# An antibody Fv against a cellobiose-specific IIB component

The target was the cellobiose-specific IIB component of a phosphotransferase system (PTS) from Clostridiaceae, possibly a single domain of the full protein. Bacteria use such systems to couple sugar uptake to phosphorylation.

Target sequence: MINIVLFCSTGLSTTLLVKKMEQAAKKKDLMIQVASYPESAMKKYIKEADVVLVGPQVRHALLEIKEVCDAHKVPLEAISTRDYGSMDGEKILSQALRLFSLHHPVEVSEDLQ

Starting Fv: VH: EVQLVQSGAEVKKPGESLKISCKGSGYDSGLRAIGWVRQMPGKGLEWMGIIYIYIGIKNYSPSFQGQVTISADKSITTAYLQWSSLKASDTAMYYCARASFSYGGAYEYWGQGTLVTVSS VL: DIVMTQTPLSSPVTLGQPASISCRSSQSLLSLIGENLLSWLQQRPGQPPRLLIYKASNRASGVPDRFSGSGAGTDFTLKISRVEAEDVGVYYCMQSVTPISTFGGGTKVEIK

The site comprised the target's N-terminus, a stretch running from a helix through the Asp29–Met31 loop into the strand bearing Gln33, and a C-terminal region including Leu97, Phe100 and Glu107. Antibody residues are marked VH or VL, and unmarked residues belong to the target. Numbering is sequential along each chain.

All structures and changes in binding came from computation, not experiment. Each mutant was made from, and compared with, the best design so far, called the reference.

## 1. VL Ser96 to tyrosine

The first mutant had tyrosine in place of VL Ser96, a CDR-L3 residue joined to Met1 by a backbone-to-backbone hydrogen bond. Predicted affinity decreased. The complex could not be modelled reliably, but a bulky ring may have hindered the close approach of the two backbones.

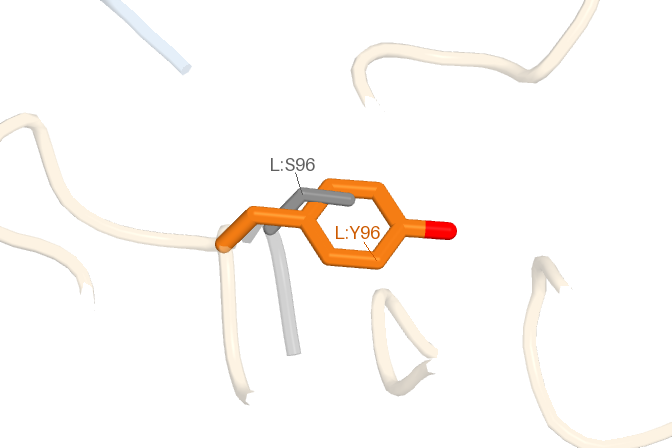
Tyrosine (orange) in place of VL Ser96 (gray), with no target residue, blue in other close-ups, near enough to be drawn. Only one of the repeated predictions is pictured each time, with dashes for its possible hydrogen bonds; the description keeps to bonds found in a majority of the models.

## 2. VH Ala33 to tyrosine

Tyrosine was put in place of VH Ala33 in CDR-H1, which only grazed Asp29 and Met31. The edit was predicted to be harmful. No dependable binding geometry emerged; possibly the space beside the target loop suited a methyl group but not a ring.

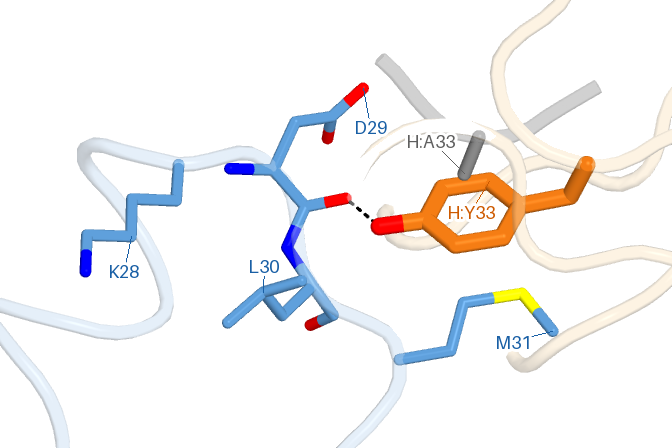
Tyrosine in place of VH Ala33, with target Lys28, Asp29, Leu30 and Met31.

## 3. VL Leu37 to methionine

This mutant carried methionine in place of VL Leu37, a CDR-L1 residue resting against Met1. It was predicted to bind more weakly. Its placement on the target was uncertain, so contacts could not explain the loss.

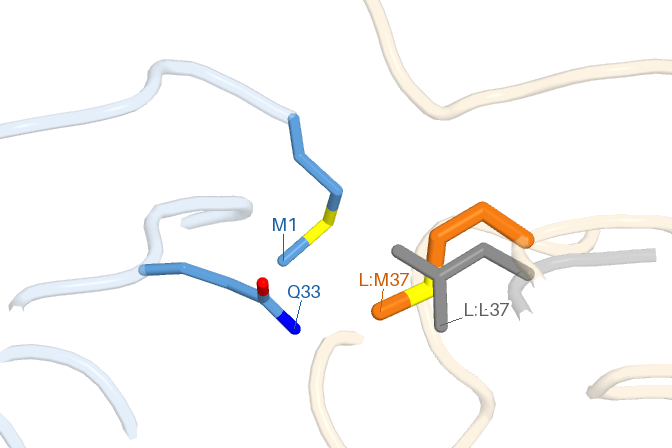
Methionine in place of VL Leu37, with target Met1 and Gln33.

## 4. VH Phe101 to leucine

Next came leucine in place of VH Phe101 in CDR-H3. The phenylalanine lay against Met1, Ala25, Lys26, Asp29, Met31 and Ile32, with its backbone hydrogen-bonded to Asp29. Predicted affinity was much higher, and the mutant became the reference.

Leucine kept the hydrogen bond and most neighbors, exchanging Ile32 for Leu30. Elsewhere, VH Gln65 met Pro105, and VH Arg98 lost its salt bridge to Asp29. A smaller aliphatic side chain probably fitted this junction of helix and loop better than a rigid ring.

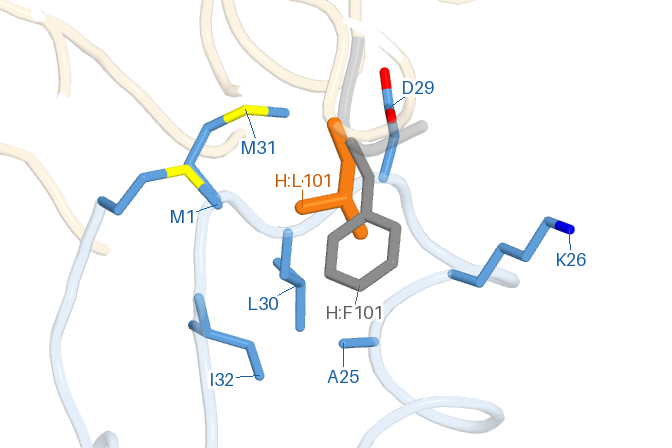
Leucine in place of VH Phe101, with target Met1, Ala25, Lys26 and Asp29 through Ile32.

## 5. VL Pro99 to leucine

Leucine was tried in place of VL Pro99, which in CDR-L3 touched Met1, Ile2, Asp50 and Phe100. Predicted affinity was about the same, and proline stayed. Leucine retained all those partners but Met1, suggesting that either nonpolar residue could cover the patch.

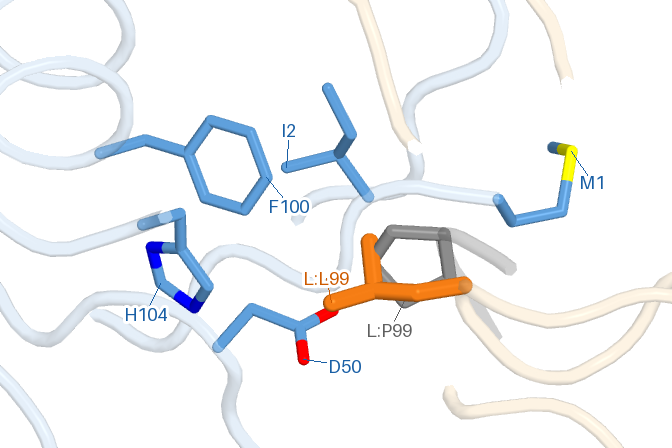
Leucine in place of VL Pro99, with target Met1, Ile2, Asp50 and Phe100.

## 6. VL Ile33 to arginine

The edit was arginine in place of VL Ile33, a CDR-L1 residue leaning on Gln33. It was predicted to be harmless but no help, and was not kept. Arginine preserved that contact and added a salt bridge to Glu22. Surface ion pairs often barely repay the cost of shedding water and ordering a long side chain, as may have happened here.

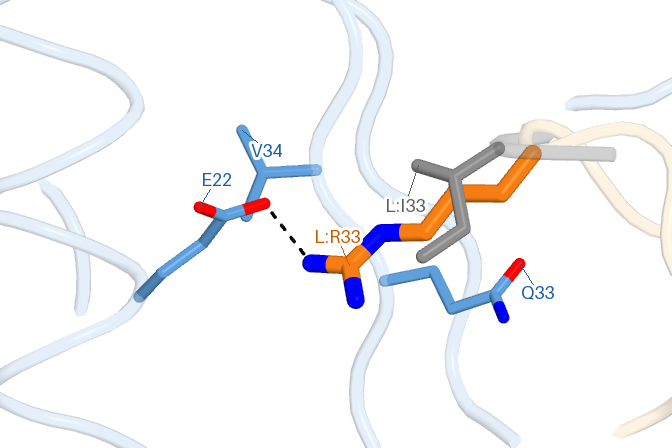
Arginine in place of VL Ile33, with target Glu22, Gln33 and Val34.

## 7. VH Ala33 to lysine

Lysine went in place of VH Ala33, the residue lightly touching Asp29 and Met31. The predicted effect was strongly negative, and the model gave no trustworthy complex. Although Asp29 offered an opposite charge, the results with lysine and tyrosine together suggested a shortage of room.

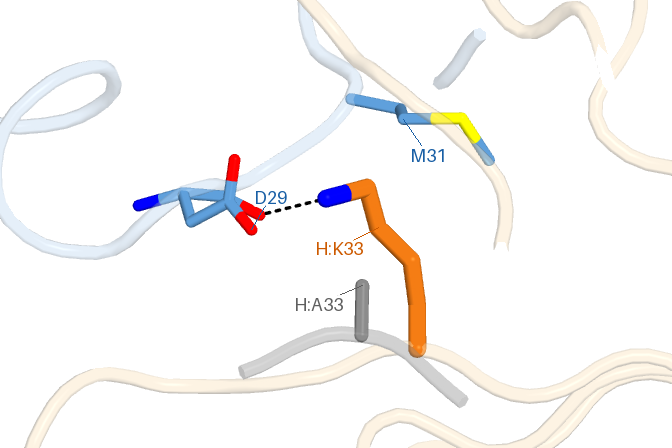
Lysine in place of VH Ala33, with target Asp29 and Met31.

## 8. VL Ser31 to threonine

This mutant had threonine in place of VL Ser31, which hydrogen-bonded to Gln33 from CDR-L1. Predicted affinity decreased sharply. The bound arrangement was too uncertain to show why. Since threonine retains a hydroxyl, crowding by its extra methyl group was one possibility.

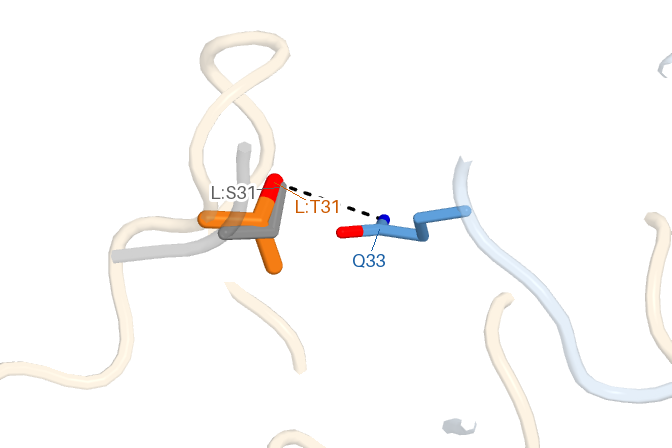
Threonine in place of VL Ser31, with target Gln33.

## 9. VH Gly105 to arginine

Arginine was introduced in place of VH Gly105 in CDR-H3, which brushed Met1 and Met31. Predicted affinity was lower. The Fv docked differently, with the arginine forming a salt bridge to Glu77 and touching Leu102. These contacts probably reflected displacement from an arrangement that could not house a long side chain.

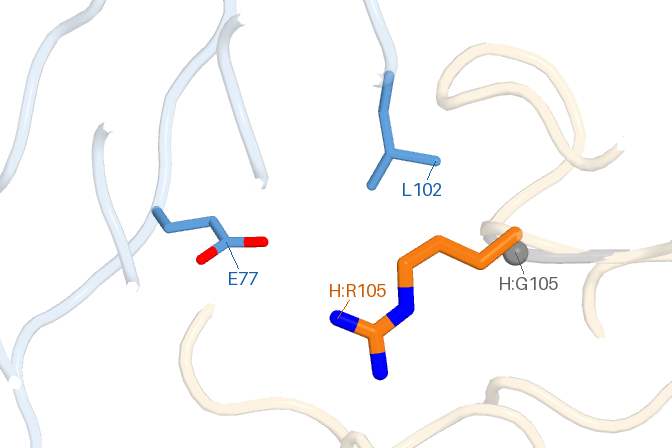
Arginine in place of VH Gly105, with target Glu77 and Leu102 and the old binder laid onto the new pose.

## 10. VH Lys58 to glutamine

Glutamine stood in place of VH Lys58, a CDR-H2 residue lying against Glu107. The predicted effect was roughly neutral, and lysine was retained. Glutamine made no consistent target contact, which implied that the lysine side chain contributed little.

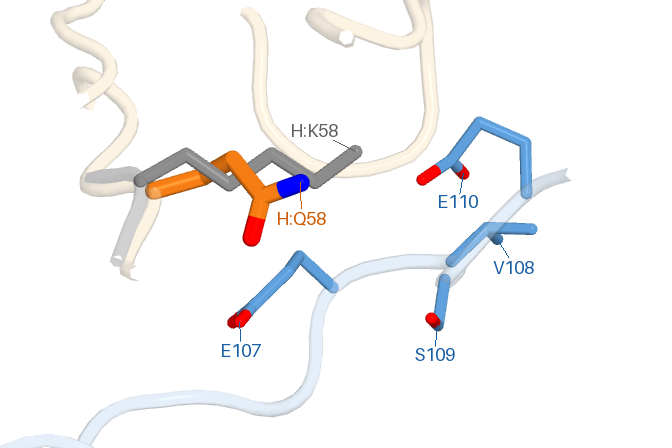
Glutamine in place of VH Lys58, with target Glu107 through Glu110.

## 11. VH Tyr52 to methionine

Methionine was put in place of VH Tyr52, which in CDR-H2 covered Leu30 and Met31. The mutant was predicted to bind more tightly and became the reference. Methionine held both contacts and reached Ile2, while VH Asn59 settled against Phe100. A flexible, nonpolar chain plausibly followed this hydrophobic surface better than a flat phenol.

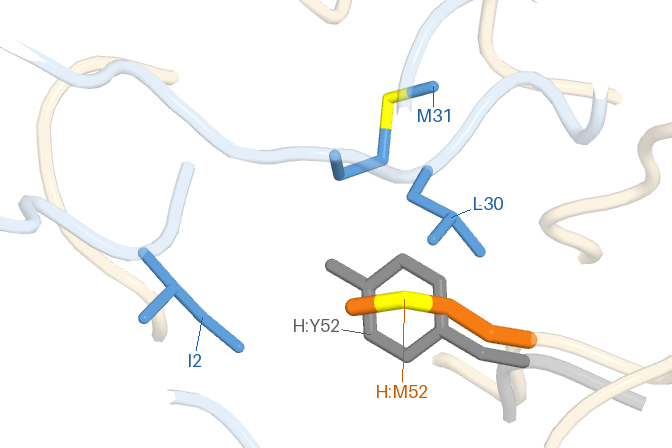
Methionine in place of VH Tyr52, with target Ile2, Leu30 and Met31.

## 12. VL Ser31 to methionine

The edit was methionine in place of VL Ser31, the hydrogen-bond partner of Gln33. Predicted affinity was far lower.

Methionine touched Gln33 without bonding to it. Neighboring VL Leu32 left Asn3 and Val5 to lie against Tyr37 and Tyr45, VH Met52 lost Ile2, and VL Leu37 gained Met1. Both the missing hydrogen bond and the shifted CDR-L1 contacts may have contributed.

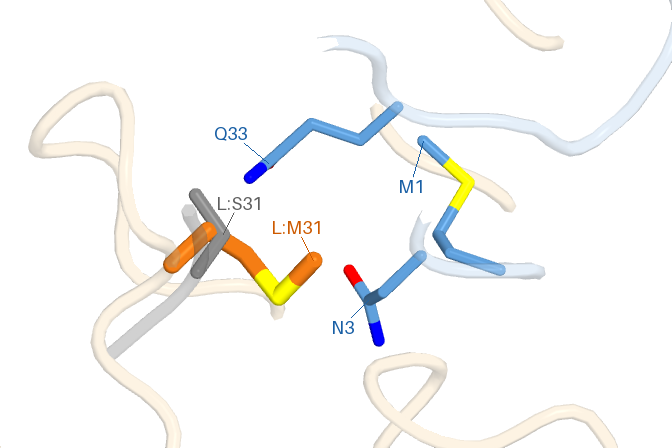
Methionine in place of VL Ser31, with target Met1, Asn3 and Gln33.

## 13. VH Ile57 to phenylalanine

Phenylalanine was tried in place of VH Ile57, a CDR-H2 residue in contact with Leu97. Predicted affinity hardly changed, so isoleucine remained. The ring met Ile2, Phe100, Ser101, Val106 and Val108 instead of Leu97. However, VH Met52 lost Ile2, VH Asn59 lost Phe100, and VH Leu101 no longer pressed against Asp29. Gains and losses apparently cancelled.

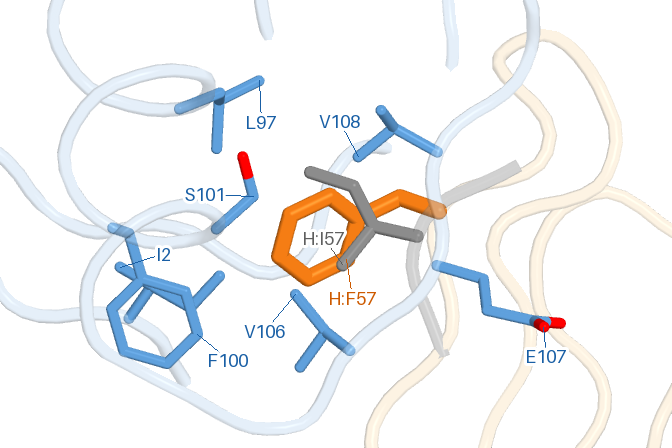
Phenylalanine in place of VH Ile57, with target Ile2, Leu97, Phe100, Ser101 and Val106 through Val108.

## 14. VH Gly105 to tryptophan

This mutant carried tryptophan in place of VH Gly105, which made only glancing contact with Met1 and Met31. The edit was predicted to be very harmful. No reliable binding mode was found. As with arginine, excess bulk was the likely cause, although the loop may also have needed glycine's backbone freedom.

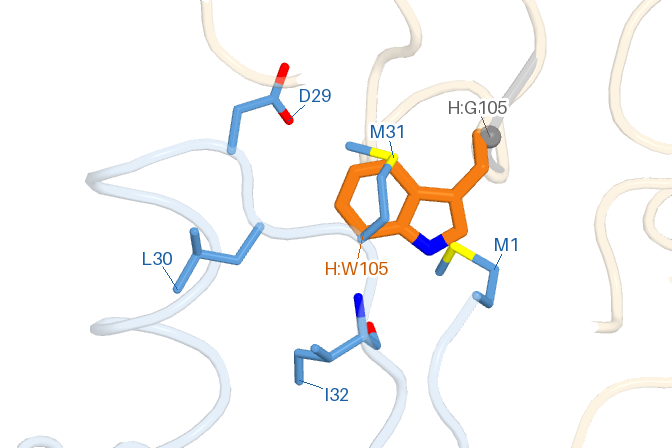
Tryptophan in place of VH Gly105, laid onto the earlier design's pose, with target Met1 and Asp29 through Ile32.

## 15. VL Ser31 to threonine, with VH Met52

Threonine in place of VL Ser31 was now tested in the reference containing VH Met52, where the serine still hydrogen-bonded to Gln33. The predicted effect was negative.

Threonine kept that bond, but VL Leu32 lost its own backbone hydrogen bond to Gln33 and traded Asn3 and Val5 for Tyr45 and Glu48. A hydroxyl was thus apparently not enough. Like methionine, threonine seemed too large to leave its neighbor undisturbed.

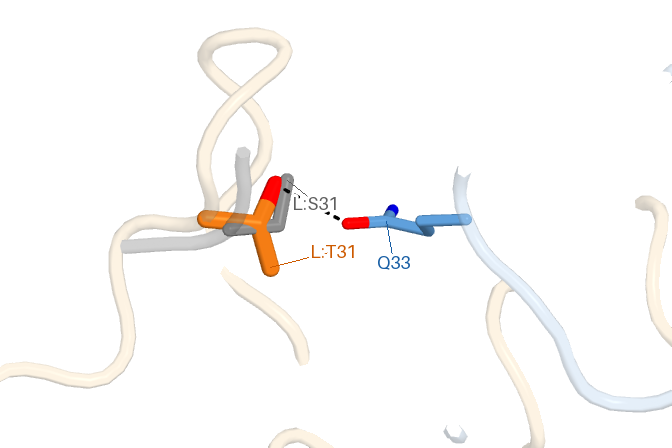
Threonine in place of VL Ser31, beside target Gln33.

## 16. VL Leu32 to isoleucine

Isoleucine went in place of VL Leu32 in CDR-L1. The leucine touched Asn3, Val5, Gln33 and Ala35, and its backbone hydrogen-bonded to Gln33 and Tyr37. Predicted affinity increased, and the edit was kept.

Isoleucine retained those packing partners and added Val34 and Glu48, keeping the bond to Tyr37 but not that to Gln33. VL Glu35 gained a hydrogen bond to Gln33, and VH Leu101 a contact with Lys26. Branching nearer the backbone may have matched the surface of the target's strands more closely.

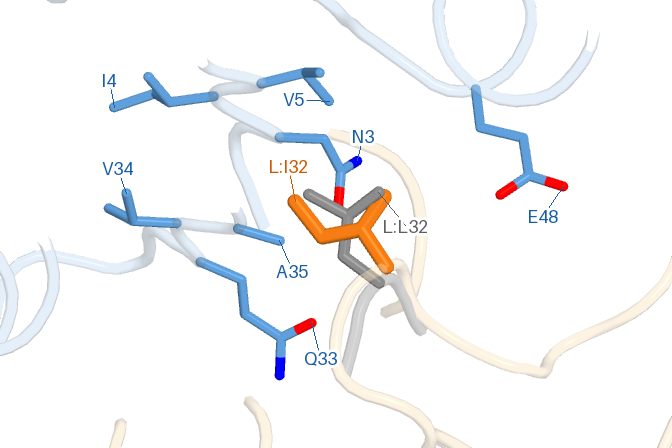
Isoleucine in place of VL Leu32, with target Asn3, Val5, Gln33, Val34, Ala35 and Glu48.

## The best design

The best design combined VH Leu101, VH Met52 and VL Ile32. Its predicted affinity was far higher than that of the starting Fv, and its interface was modelled with confidence.

Final Fv: VH: EVQLVQSGAEVKKPGESLKISCKGSGYDSGLRAIGWVRQMPGKGLEWMGIIMIYIGIKNYSPSFQGQVTISADKSITTAYLQWSSLKASDTAMYYCARASLSYGGAYEYWGQGTLVTVSS VL: DIVMTQTPLSSPVTLGQPASISCRSSQSLLSIIGENLLSWLQQRPGQPPRLLIYKASNRASGVPDRFSGSGAGTDFTLKISRVEAEDVGVYYCMQSVTPISTFGGGTKVEIK

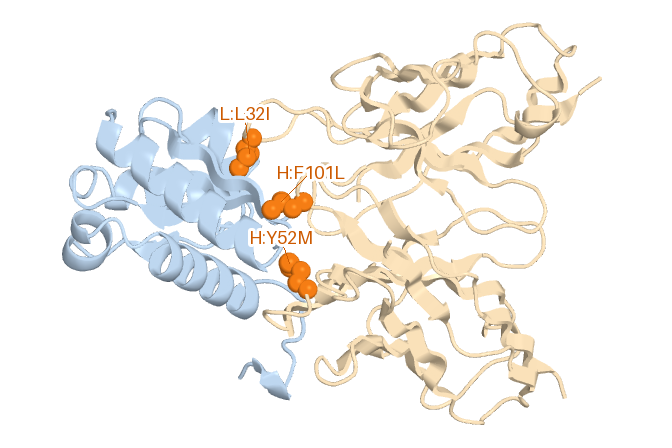
The final complex, with the target pale blue, the Fv pale orange and side chains differing from the start as orange spheres.

## What the target wants from a binder

The predictions favored medium-sized, nonaromatic hydrophobic side chains at the main packing positions: leucine at VH 101 between Met1, the helix and the adjoining loop; methionine at VH 52 over Leu30 and Met31; and isoleucine at VL 32 across the strands. Polar support came from VL Ser31 and VL Glu35 at Gln33, and from backbone hydrogen bonds made by CDR-L3 to Met1 and Asn3, CDR-H3 to Asp29, and CDR-H2 to Glu107 and Ser109.

They disfavored every tested enlargement of VH Ala33, VH Gly105, VL Ser31 and VL Ser96, and preferred leucine to methionine at VL 37. VH 57, VH 58, VL 33 and VL 99 each tolerated the edit tried, but neither an added salt bridge nor a wider-reaching ring improved predicted affinity. Overall, the predictions favored refining the shape of existing hydrophobic contacts while keeping the nearby small residues small.